# Recognition of a Mixed Greasy and Arginine-Rich Surface by a Nanobody

The target, an Rv3235 family protein from *Leucobacter*, poses a divided chemical problem. Part of its site is helical and largely greasy, with T45, T48, L49 and L66 gathered near the aromatic ring of Y69. Beside this lie the positively charged R61, R68 and R140, and polar groups such as Q38, S42 and Q65. A binder must bury greasy side chains in one place and answer charge in another, often within the same loop. Everything reported here, structures and changes in binding alike, was computed; nothing was measured.

Target sequence: MVNASRKLQGATENPPVPSLTHASMSKEGAHTAQQESQQTPSTLTIRTLALNAVEAVHGIRPLEQLSRYVTGEVFERLLLQRSLRRDRKAVYRDERRIVPLPGRIVSSMPHPGKIHAAVVMHTGERSFAVVLRLEKIESRWRATELAIL

Starting nanobody: QVQLQESGGGLVQAGGSLRLSCAASGGTISDYDMAWFRQAPGKAREFAAGINALSGDTDYEDSVKGRFTISRDNAKNTMYLQMNSLKPEDTAVYYCAAGKFSLRPNLRRQDLYDYWGKGTQVTVSS

Predicted complex (target, then binder):
Amino acid sequence: MVNASRKLQGATENPPVPSLTHASMSKEGAHTAQQESQQTPSTLTIRTLALNAVEAVHGIRPLEQLSRYVTGEVFERLLLQRSLRRDRKAVYRDERRIVPLPGRIVSSMPHPGKIHAAVVMHTGERSFAVVLRLEKIESRWRATELAIL
Amino acid sequence: QVQLQESGGGLVQAGGSLRLSCAASGGTISDYDMAWFRQAPGKAREFAAGINALSGDTDYEDSVKGRFTISRDNAKNTMYLQMNSLKPEDTAVYYCAAGKFSLRPNLRRQDLYDYWGKGTQVTVSS
């Protein structure tokens, strides 16, 4: 049981840090967990990232704006998705305008430096989810998973 | 709606250190890109340090890089500027600023910040 059955929540909650376990959780580990919780991006900023990723895949904003917020692997997947959407639009002559609006976000921090989030996205025609995993890598947060469902 | 209040300024000898604090109310600092600007007498206000709301990436004006460290504590809703190895040239009024998170903005641009503190004086004597 994580002594810190503390739930790492959305933007404004900062649950208590777990008690340090023996050898596997040094004082550095315990401090890192608390610092990660206190320095995490808010749910609002994560929601904005999700919105901006959808905008980029739909060609509303340049994909390059996401490059510092996602891993290279995520960036390549988004680039492919944008290309496939462009091809489908050309083949099917789809000229519908997409105006995505972010809805509710649910997030958690299952481990220090790792956030799981899901954001509901609305385009006026339908609603879908954007699922993200963010990790703190070399003192900065980046999406290591970003799936537009 | 967001109100920012700086503290921690004062008089310090060259080579000394100060830690400035920027306490926020009426909003959550982790929703915002945040920065410190400073204004020396007779000079334009200039960027000193900034931190991105999502990634936590930091940026520093060249003359303070390596000496100043920006950080934030979401639990206390407070941003900090640790200033080490202070020089007389660092004498200025220091302002904290907050602006909506954005993917592409230059943290150094003053027009990206909607909320500003009233400033705190830092004086570094020889």
């Amino acid at each position: 049981m994580v002594n810190a059955s503390r739930k790492l929540q959305g933007a404004t909650e900062n649950p208590p840090v777990p008690s340090l376990t023996h050898a596997s959780m040094s004082k550095e580990g315990a401090h890192t967990a608390q610092q990660e919780s206190q320095q995490t991006p808010s749910t609002l900023t994560i929601r904005t990232l999700a919105l901006n990723a959808v905008e980029a895949v739909h060609g509303i904003r340049p994909l390059e704006q996401l490059s510092r917020y996602v891993t290279g692997e995520v960036f390549e997947r988004l680039l492919l998705q944008r290309s496939l959407r462009r091809d489908r639009k050309a083949v099917y002559r789809d000229e519908r305008r997409i105006v995505p609006l972010p809805g509710r976000i649910v997030s958690s921090m299952p481990h220090p430096g790792k956030i799981h989030a899901a954001v509901v996205m609305h385009t006026g025609e339908r609603s879908f989810a954007v699922v993200l995993r963010l990790e703190k890598i070399e003192s900065r947060w980046r999406a290591t998973e970003l799936a537009i469902l | 709606q967001v109100q920012l209040q700086e503290s921690g300024g004062g008089l310090v000898q060259a080579g000394g250190s100060l830690r400035l604090s920027c306490a926020a109310s009426g909003g959550t600092i982790s929703d915002y890109d945040m920065a410190w600007f400073r204004q020396a007498p007779g000079k334009a206000r200039e960027f000193a340090a900034g931190i991105n709301a999502l990634s936590g990436d930091t940026d520093y004006e060249d003359s303070v890089k390596g000496r100043f460290t920006i950080s934030r504590d979401n639990a206390k809703n407070t941003m900090y500027l640790q200033m080490n190895s202070l020089k007389p040239e660092d004498t200025a009024v220091y302002y904290c600023a907050a602006g909506k998170f954005s993917l592409r903005p230059n943290l150094r641009r003053q027009d990206l910040y909607d909320y500003w503190g009233k400033g705190t004086q830092v004086t570094v004597s020889s």

Residues were numbered sequentially along each chain. In the starting model, the binder's L54 (CDR2) and its F101 and L103 (CDR3) covered the greasy patch around Y69. D57 (CDR2) formed salt bridges with the target's R68 and R140, while S55 shared a backbone-to-backbone hydrogen bond with W141. D31 (CDR1) hydrogen-bonded to S42, N52 (CDR2) to Y69, and the framework residue N74 to Q38 and T40. This design was the first reference.

## 1. S55E/D57S/R104Y

For S55E/D57S/R104Y and binding to the target, the prediction was a large loss, and the starting design stayed the reference. S55 had rested on Y69, D57 had bridged R68 and R140, and R104, in CDR3, had lain against Q65. None of the replacements could be placed reliably at the interface. D57S removed a negative charge facing two arginines, which probably contributed, although the three mutations were not separated.

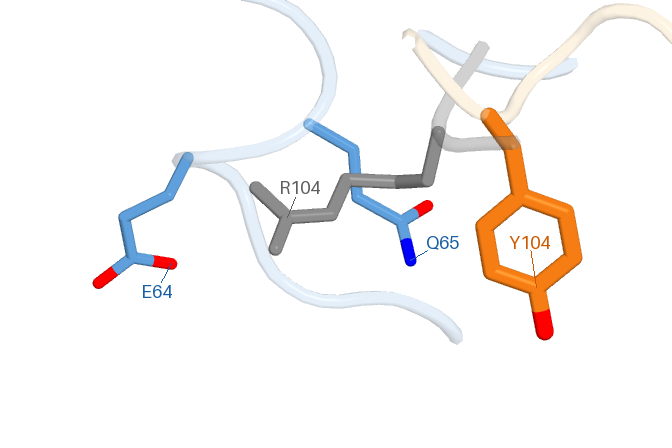
Close-up of R104Y on the earlier design's pose, with the old side chain gray, the new one orange and the target's E64 and Q65 blue. Each close-up shows one of several predicted models, with close polar atoms joined by dashes; the text goes by what most predictions agree on, which may be fewer bonds.

## 2. L54H/D57E/S102F

The predicted direction for L54H/D57E/S102F was steeply downward, so the reference did not change. L54 had sat against T45, L49 and Y69, D57 had paired with the two arginines, and S102, in CDR3, had only grazed Y69. The model gave no dependable position for the new side chains. Histidine is more polar than leucine and may have suited the greasy patch poorly. D57E kept the negative charge but lengthened the side chain; its own effect remained unknown.

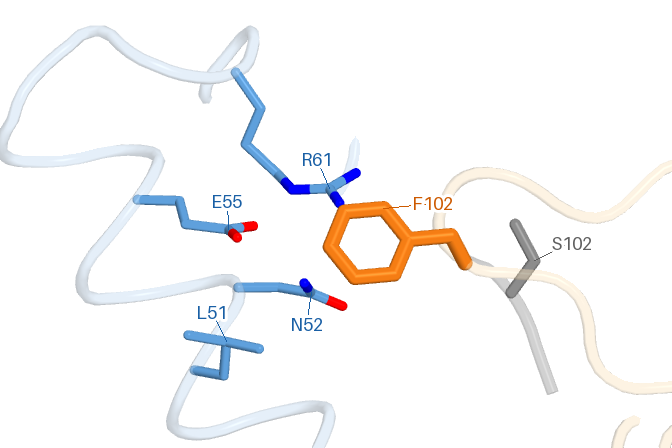
Close-up of S102F on the earlier design's pose, with the target's L51, N52, E55 and R61 drawn.

## 3. R104P

Were the binder to take on R104P alone, the predicted result would be a large loss of binding. The starting design was therefore kept. R104 had touched only Q65, and the variant's interface could not be modelled with confidence. So large a change was out of proportion to that single contact, and the contacts did not explain it.

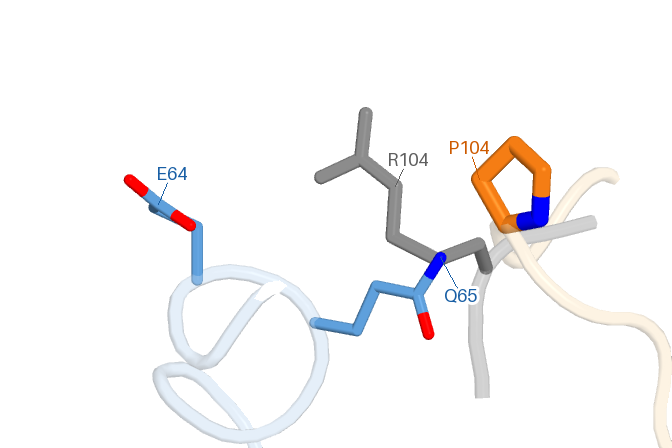
Close-up of R104P on the earlier design's pose, with the target's E64 and Q65 drawn.

## 4. S30N/S55Y/F101L

S30N/S55Y/F101L on the binder put predicted binding far below the reference, which again stood. S30, in CDR1, had used its backbone to hydrogen-bond with S42; S55 had met Y69 and W141; F101 had covered T45, T48 and Y69. No trustworthy arrangement emerged for the replacements. F101L gave up an aromatic ring at the greasy patch, a plausible part of the loss, but the shared result could not be divided among the three.

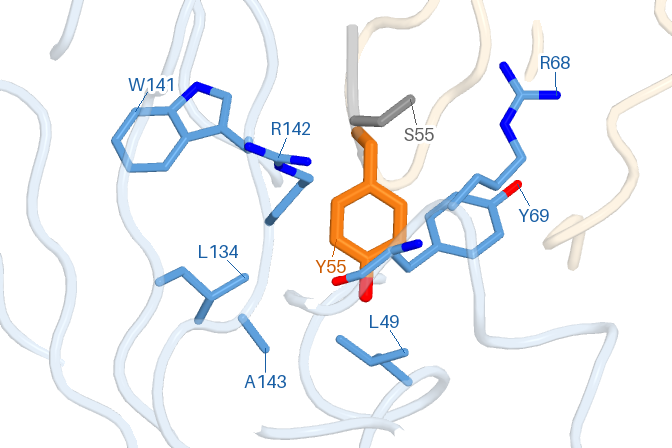
Close-up of S55Y on the earlier design's pose, with the target's L49, R68, Y69, L134, W141, R142 and A143 drawn.

## 5. L54R

The L54R variant was predicted to be much less able to bind the target, and the starting design remained the reference. Here a single mutation carried the whole effect. L54 had rested on T45, L49 and Y69, whereas R54 had no reliably modelled place. The likely reason was that a charged side chain had replaced a greasy one on a largely greasy surface.

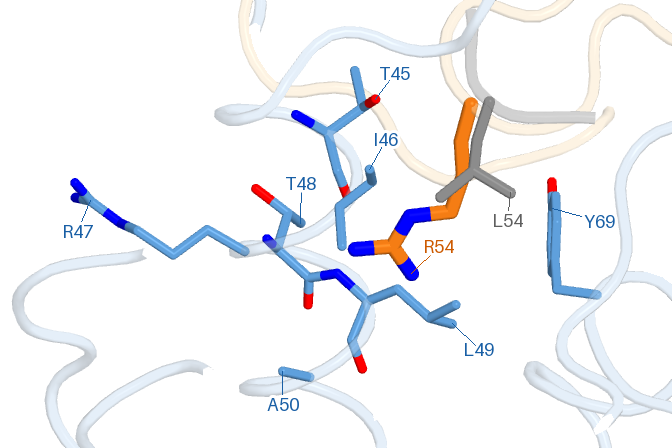
Close-up of L54R on the earlier design's pose, with the target's T45, I46, R47, T48, L49, A50 and Y69 drawn.

## 6. P105F

With P105F in place, predicted binding rose, and this variant became the new reference. Position 105 lies in CDR3, beside R104. Neither the old proline nor the new phenylalanine held a lasting contact with the target, so the interface itself did not account for the gain. F105 was carried into every later variant.

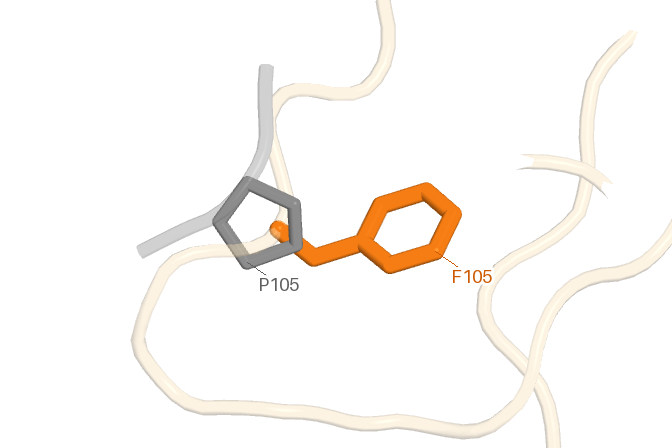
Close-up of P105F, with no target residue near enough to be drawn.

## 7. K100P/R104P/L107P

For K100P/R104P/L107P and binding to the target, the prediction was a loss, and the P105F design stayed the reference. All three positions are in CDR3. K100 and L107 had no steady partner on the target before or after mutation. R104 had lain against Q65 with its positive charge near that of R61; P104 still met Q65, though the binder's pose shifted. Three added prolines may have restricted the loop unfavorably, but no single one could be blamed.

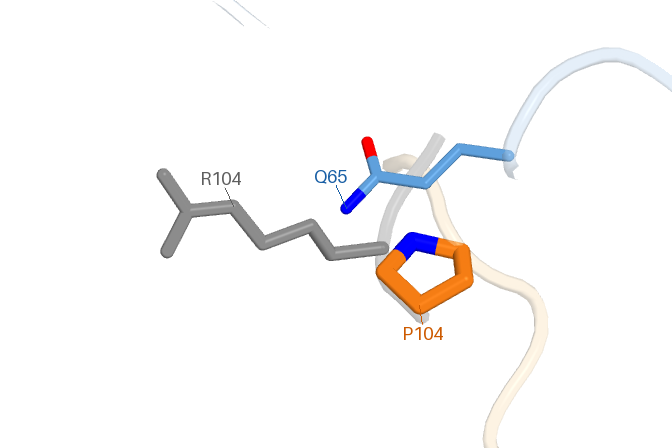
Close-up of R104P, with the old binder laid onto the new pose and the target's Q65 drawn.

## 8. D31S/F101V/L103F

The predicted direction for D31S/F101V/L103F was strongly downward, leaving the reference unchanged. D31 had hydrogen-bonded to S42 and rested on L44; F101 had covered T45, T48 and Y69; L103 had nestled among N52, Q65, L66 and Y69. The replacements had no settled positions in the model. Valine is smaller than phenylalanine and lacks its ring, so F101V may have left the greasy patch less well covered. The other two mutations could have mattered as much.

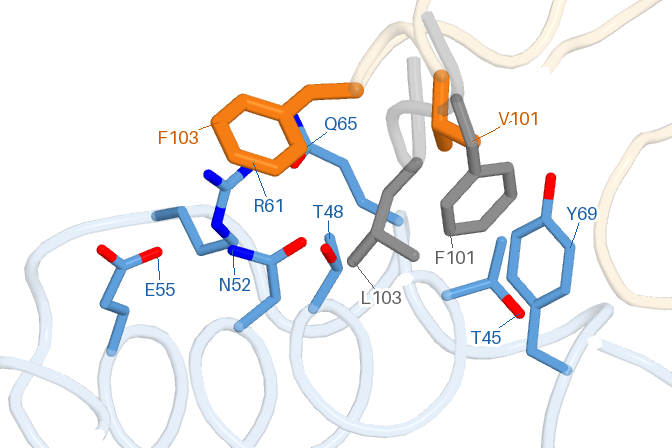
Close-up of L103F and F101V on the earlier design's pose, with the target's T45, T48, N52, E55, R61, Q65 and Y69 drawn.

## 9. L54A/D57E/S102K

Were the binder to take on L54A/D57E/S102K, the predicted result would be a large loss of binding, and the P105F design was retained. In that reference, L54 covered T45, L49 and Y69, D57 formed a salt bridge with R140, and S102 made only slight contact with Y69. The altered interface was too uncertain to read. Alanine is greasy but small, so L54A probably covered less of the patch; the separate contributions stayed unresolved.

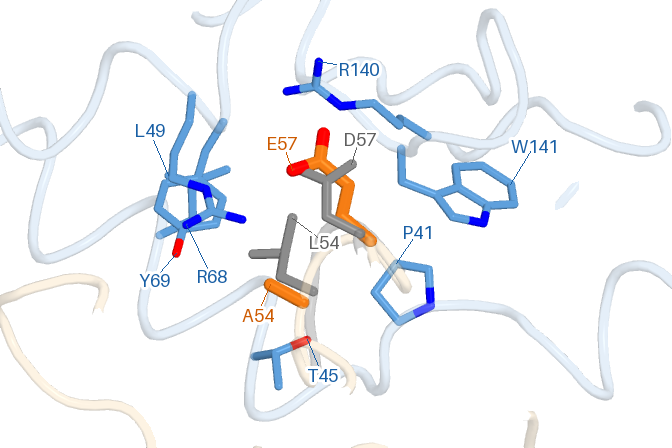
Close-up of L54A and D57E on the earlier design's pose, with the target's P41, T45, L49, R68, Y69, R140 and W141 drawn.

## 10. T28S/R104S/R108P

T28S/R104S/R108P on the binder put predicted binding far below the reference, which was kept. T28 (CDR1) and R108 (CDR3) had no steady target contact, while R104 had touched Q65 close to the like-charged R61. R104S removed that possible repulsion, yet the combination brought no benefit and no clear binding pose. The known contacts did not show which mutation was responsible.

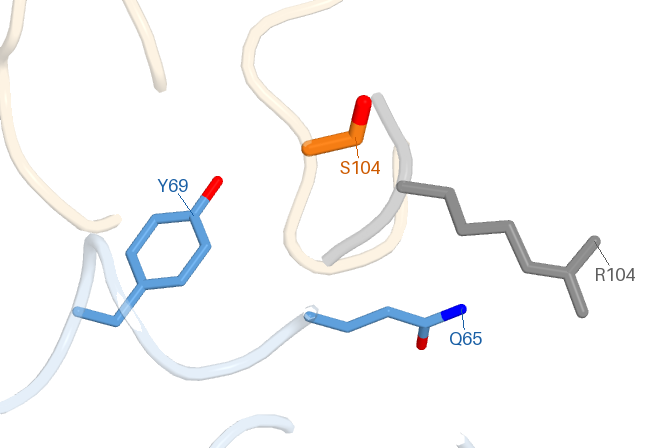
Close-up of R104S on the earlier design's pose, with the target's Q65 and Y69 drawn.

## 11. R104P

The R104P variant, now built on the P105F design, was predicted to be far less able to bind the target; the reference held. R104 had met Q65 near R61, and the model could not place P104 with any assurance. Losing a positive charge beside R61 might have been expected to help, but by itself it did not. The contacts left the size of the loss unexplained.

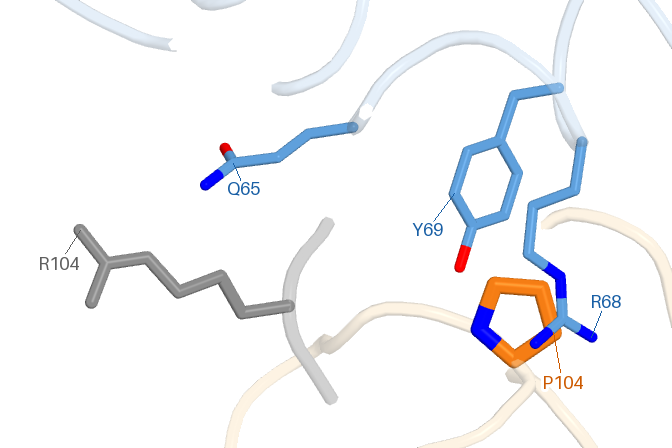
Close-up of R104P on the earlier design's pose, with the target's Q65, R68 and Y69 drawn.

## 12. S55H/D57L/F101M

With S55H/D57L/F101M in place, predicted binding fell sharply, and the reference was unchanged. S55 had rested on Y69 and shared a backbone hydrogen bond with W141, D57 had bridged R140, and F101 had covered T45, T48 and Y69. Their replacements had no well-defined pose. D57L put a greasy side chain where a negative charge had faced arginine, a likely but unisolated source of harm.

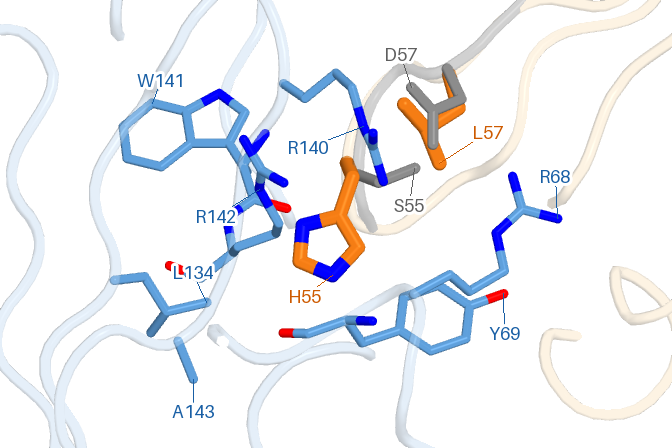
Close-up of S55H and D57L on the earlier design's pose, with the target's R68, Y69, L134, R140, W141, R142 and A143 drawn.

## 13. N52Y/D57F/L103V

For N52Y/D57F/L103V and binding to the target, the prediction was a large loss, so the P105F design stood. N52 had hydrogen-bonded to Y69, D57 had paired with R140, and L103 had filled the space among N52, Q65, L66 and Y69. No firm interface was modelled afterward. D57F, like any uncharged replacement, could not preserve the salt bridge, though the other two mutations may also have contributed.

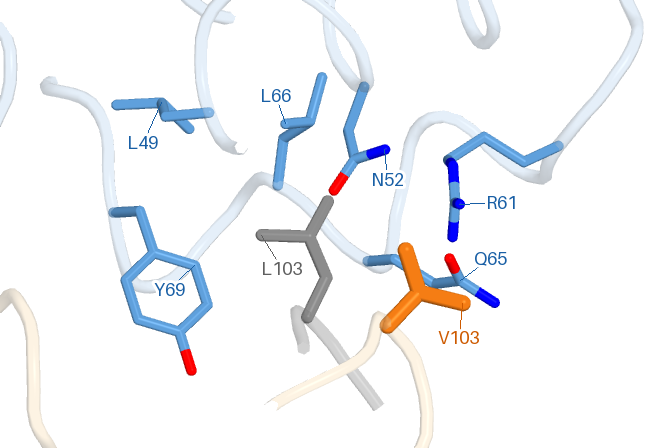
Close-up of L103V on the earlier design's pose, with the target's L49, N52, R61, Q65, L66 and Y69 drawn.

## 14. L112K

The predicted direction for L112K was neither up nor down: binding was about the same, and the reference was not replaced. Position 112, late in CDR3, had no steady target contact with either side chain. The pose shifted, but the exchange of a greasy residue for a charged one appeared to be tolerated away from the interface.

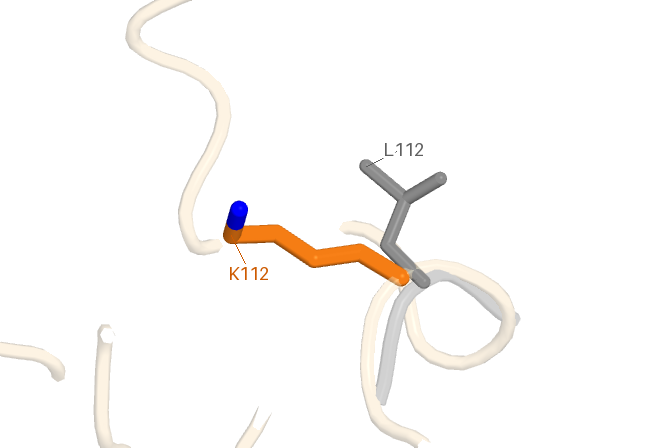
Close-up of L112K, with the old binder laid onto the new pose and no target residue near enough to be drawn.

## 15. S102A

Were the binder to take on S102A, the predicted result would be a large loss of binding; the reference was kept. S102 had made only marginal contact with Y69, and A102 had no dependable pose. The mutation removed little more than a hydroxyl group, and the contacts did not explain so large an effect.

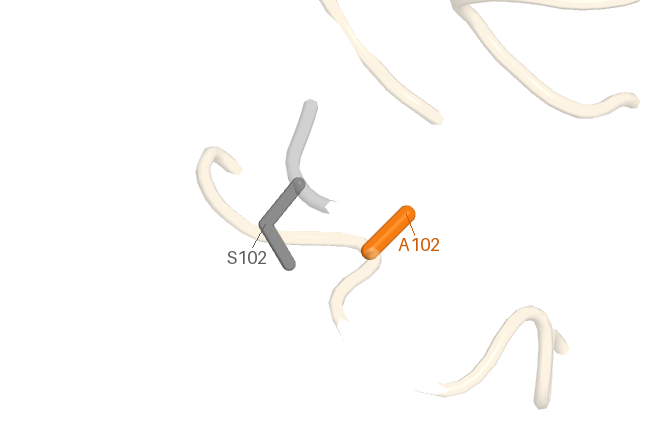
Close-up of S102A on the earlier design's pose, with no target residue near enough to be drawn.

## 16. Y32F

Y32F on the binder left predicted binding about level with the reference, which was retained. Neither Y32, in CDR1, nor F32 held a steady target contact. The pose moved, and the backbone of L103 gained a hydrogen bond to Y69, but this brought no clear predicted advantage. Loss of the tyrosine hydroxyl seemed to matter little here.

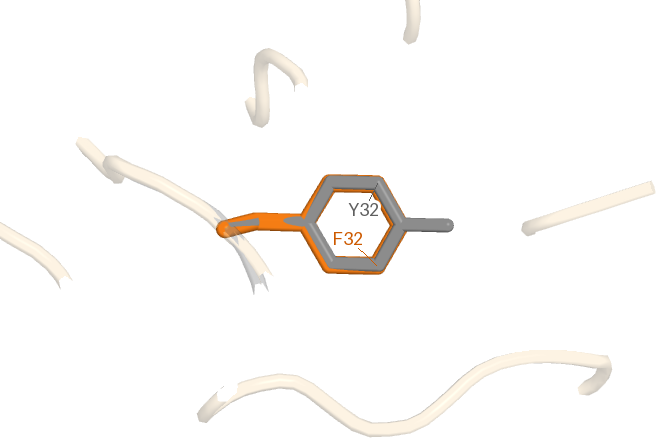
Close-up of Y32F, with the old binder laid onto the new pose and no target residue near enough to be drawn.

## 17. R104P/R108P/L112K

The R104P/R108P/L112K variant, built on the P105F design, was predicted to be better able to bind the target, and it became the new reference. P104 kept the contact with Q65, while positions 108 and 112 still had no steady partner. As the pose shifted, L103 gained contact with R61 and F105 with R68, which may explain part of the gain. R104P alone had been predicted to do great harm and L112K alone to do almost nothing, so the improvement belonged to the combination; R108P was never examined by itself.

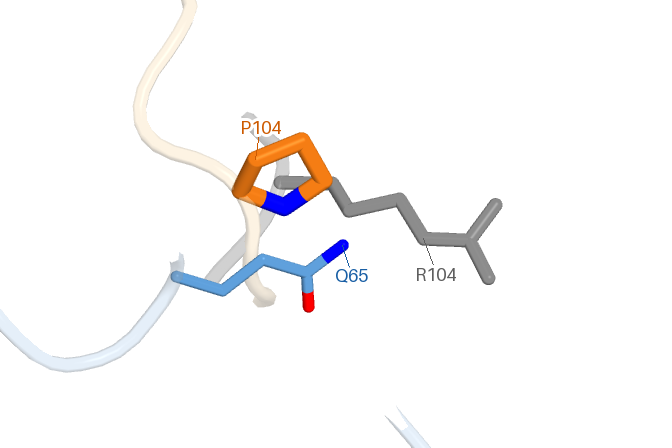
Close-up of R104P in the triple variant, with the target's Q65 drawn.

This last variant was the best overall, carrying P105F/R104P/R108P/L112K, and its predicted binding was far better than that of the starting design.

Final nanobody: QVQLQESGGGLVQAGGSLRLSCAASGGTISDYDMAWFRQAPGKAREFAAGINALSGDTDYEDSVKGRFTISRDNAKNTMYLQMNSLKPEDTAVYYCAAGKFSLPFNLPRQDKYDYWGKGTQVTVSS

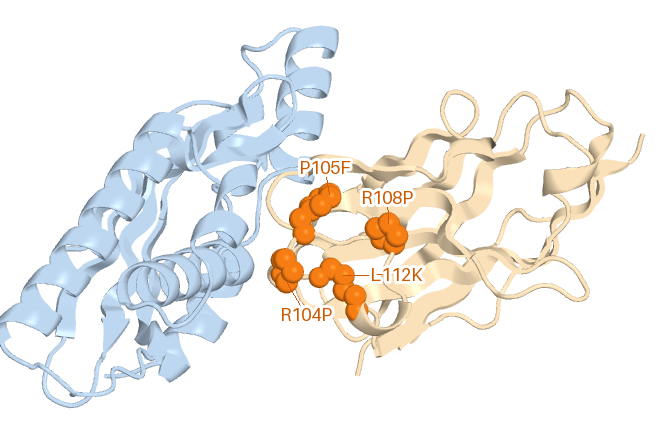
The whole final complex, with the target pale blue, the binder pale orange and the side chains that differ from the start shown as orange spheres.

## What this target wants from a binder

The predictions favored a greasy core opposite Y69. Position 54 called for a medium-sized greasy side chain: arginine alone was strongly disfavored, and histidine and alanine appeared only in failing combinations. Phenylalanine at 101 and leucine at 103 were the best choices seen, though their replacements were never isolated.

Around that core, the predictions favored polar and charged partners. Aspartate at 57 faced R68 and R140, and every variant that changed it lost heavily, even when glutamate kept the charge; other mutations were always present. D31, N52 and S55 were best left alone on similarly shared evidence. N74, never altered, kept its hydrogen bond to Q38.

CDR3 needed care beyond its direct contacts. S102 was best kept, since even alanine was costly. Phenylalanine at 105 was favored, whereas proline at 104 was favored only alongside R108P and L112K. The predictions therefore advise against charge in the greasy patch, against losing the negative charge at 57, and against judging a loop mutation apart from its neighbors.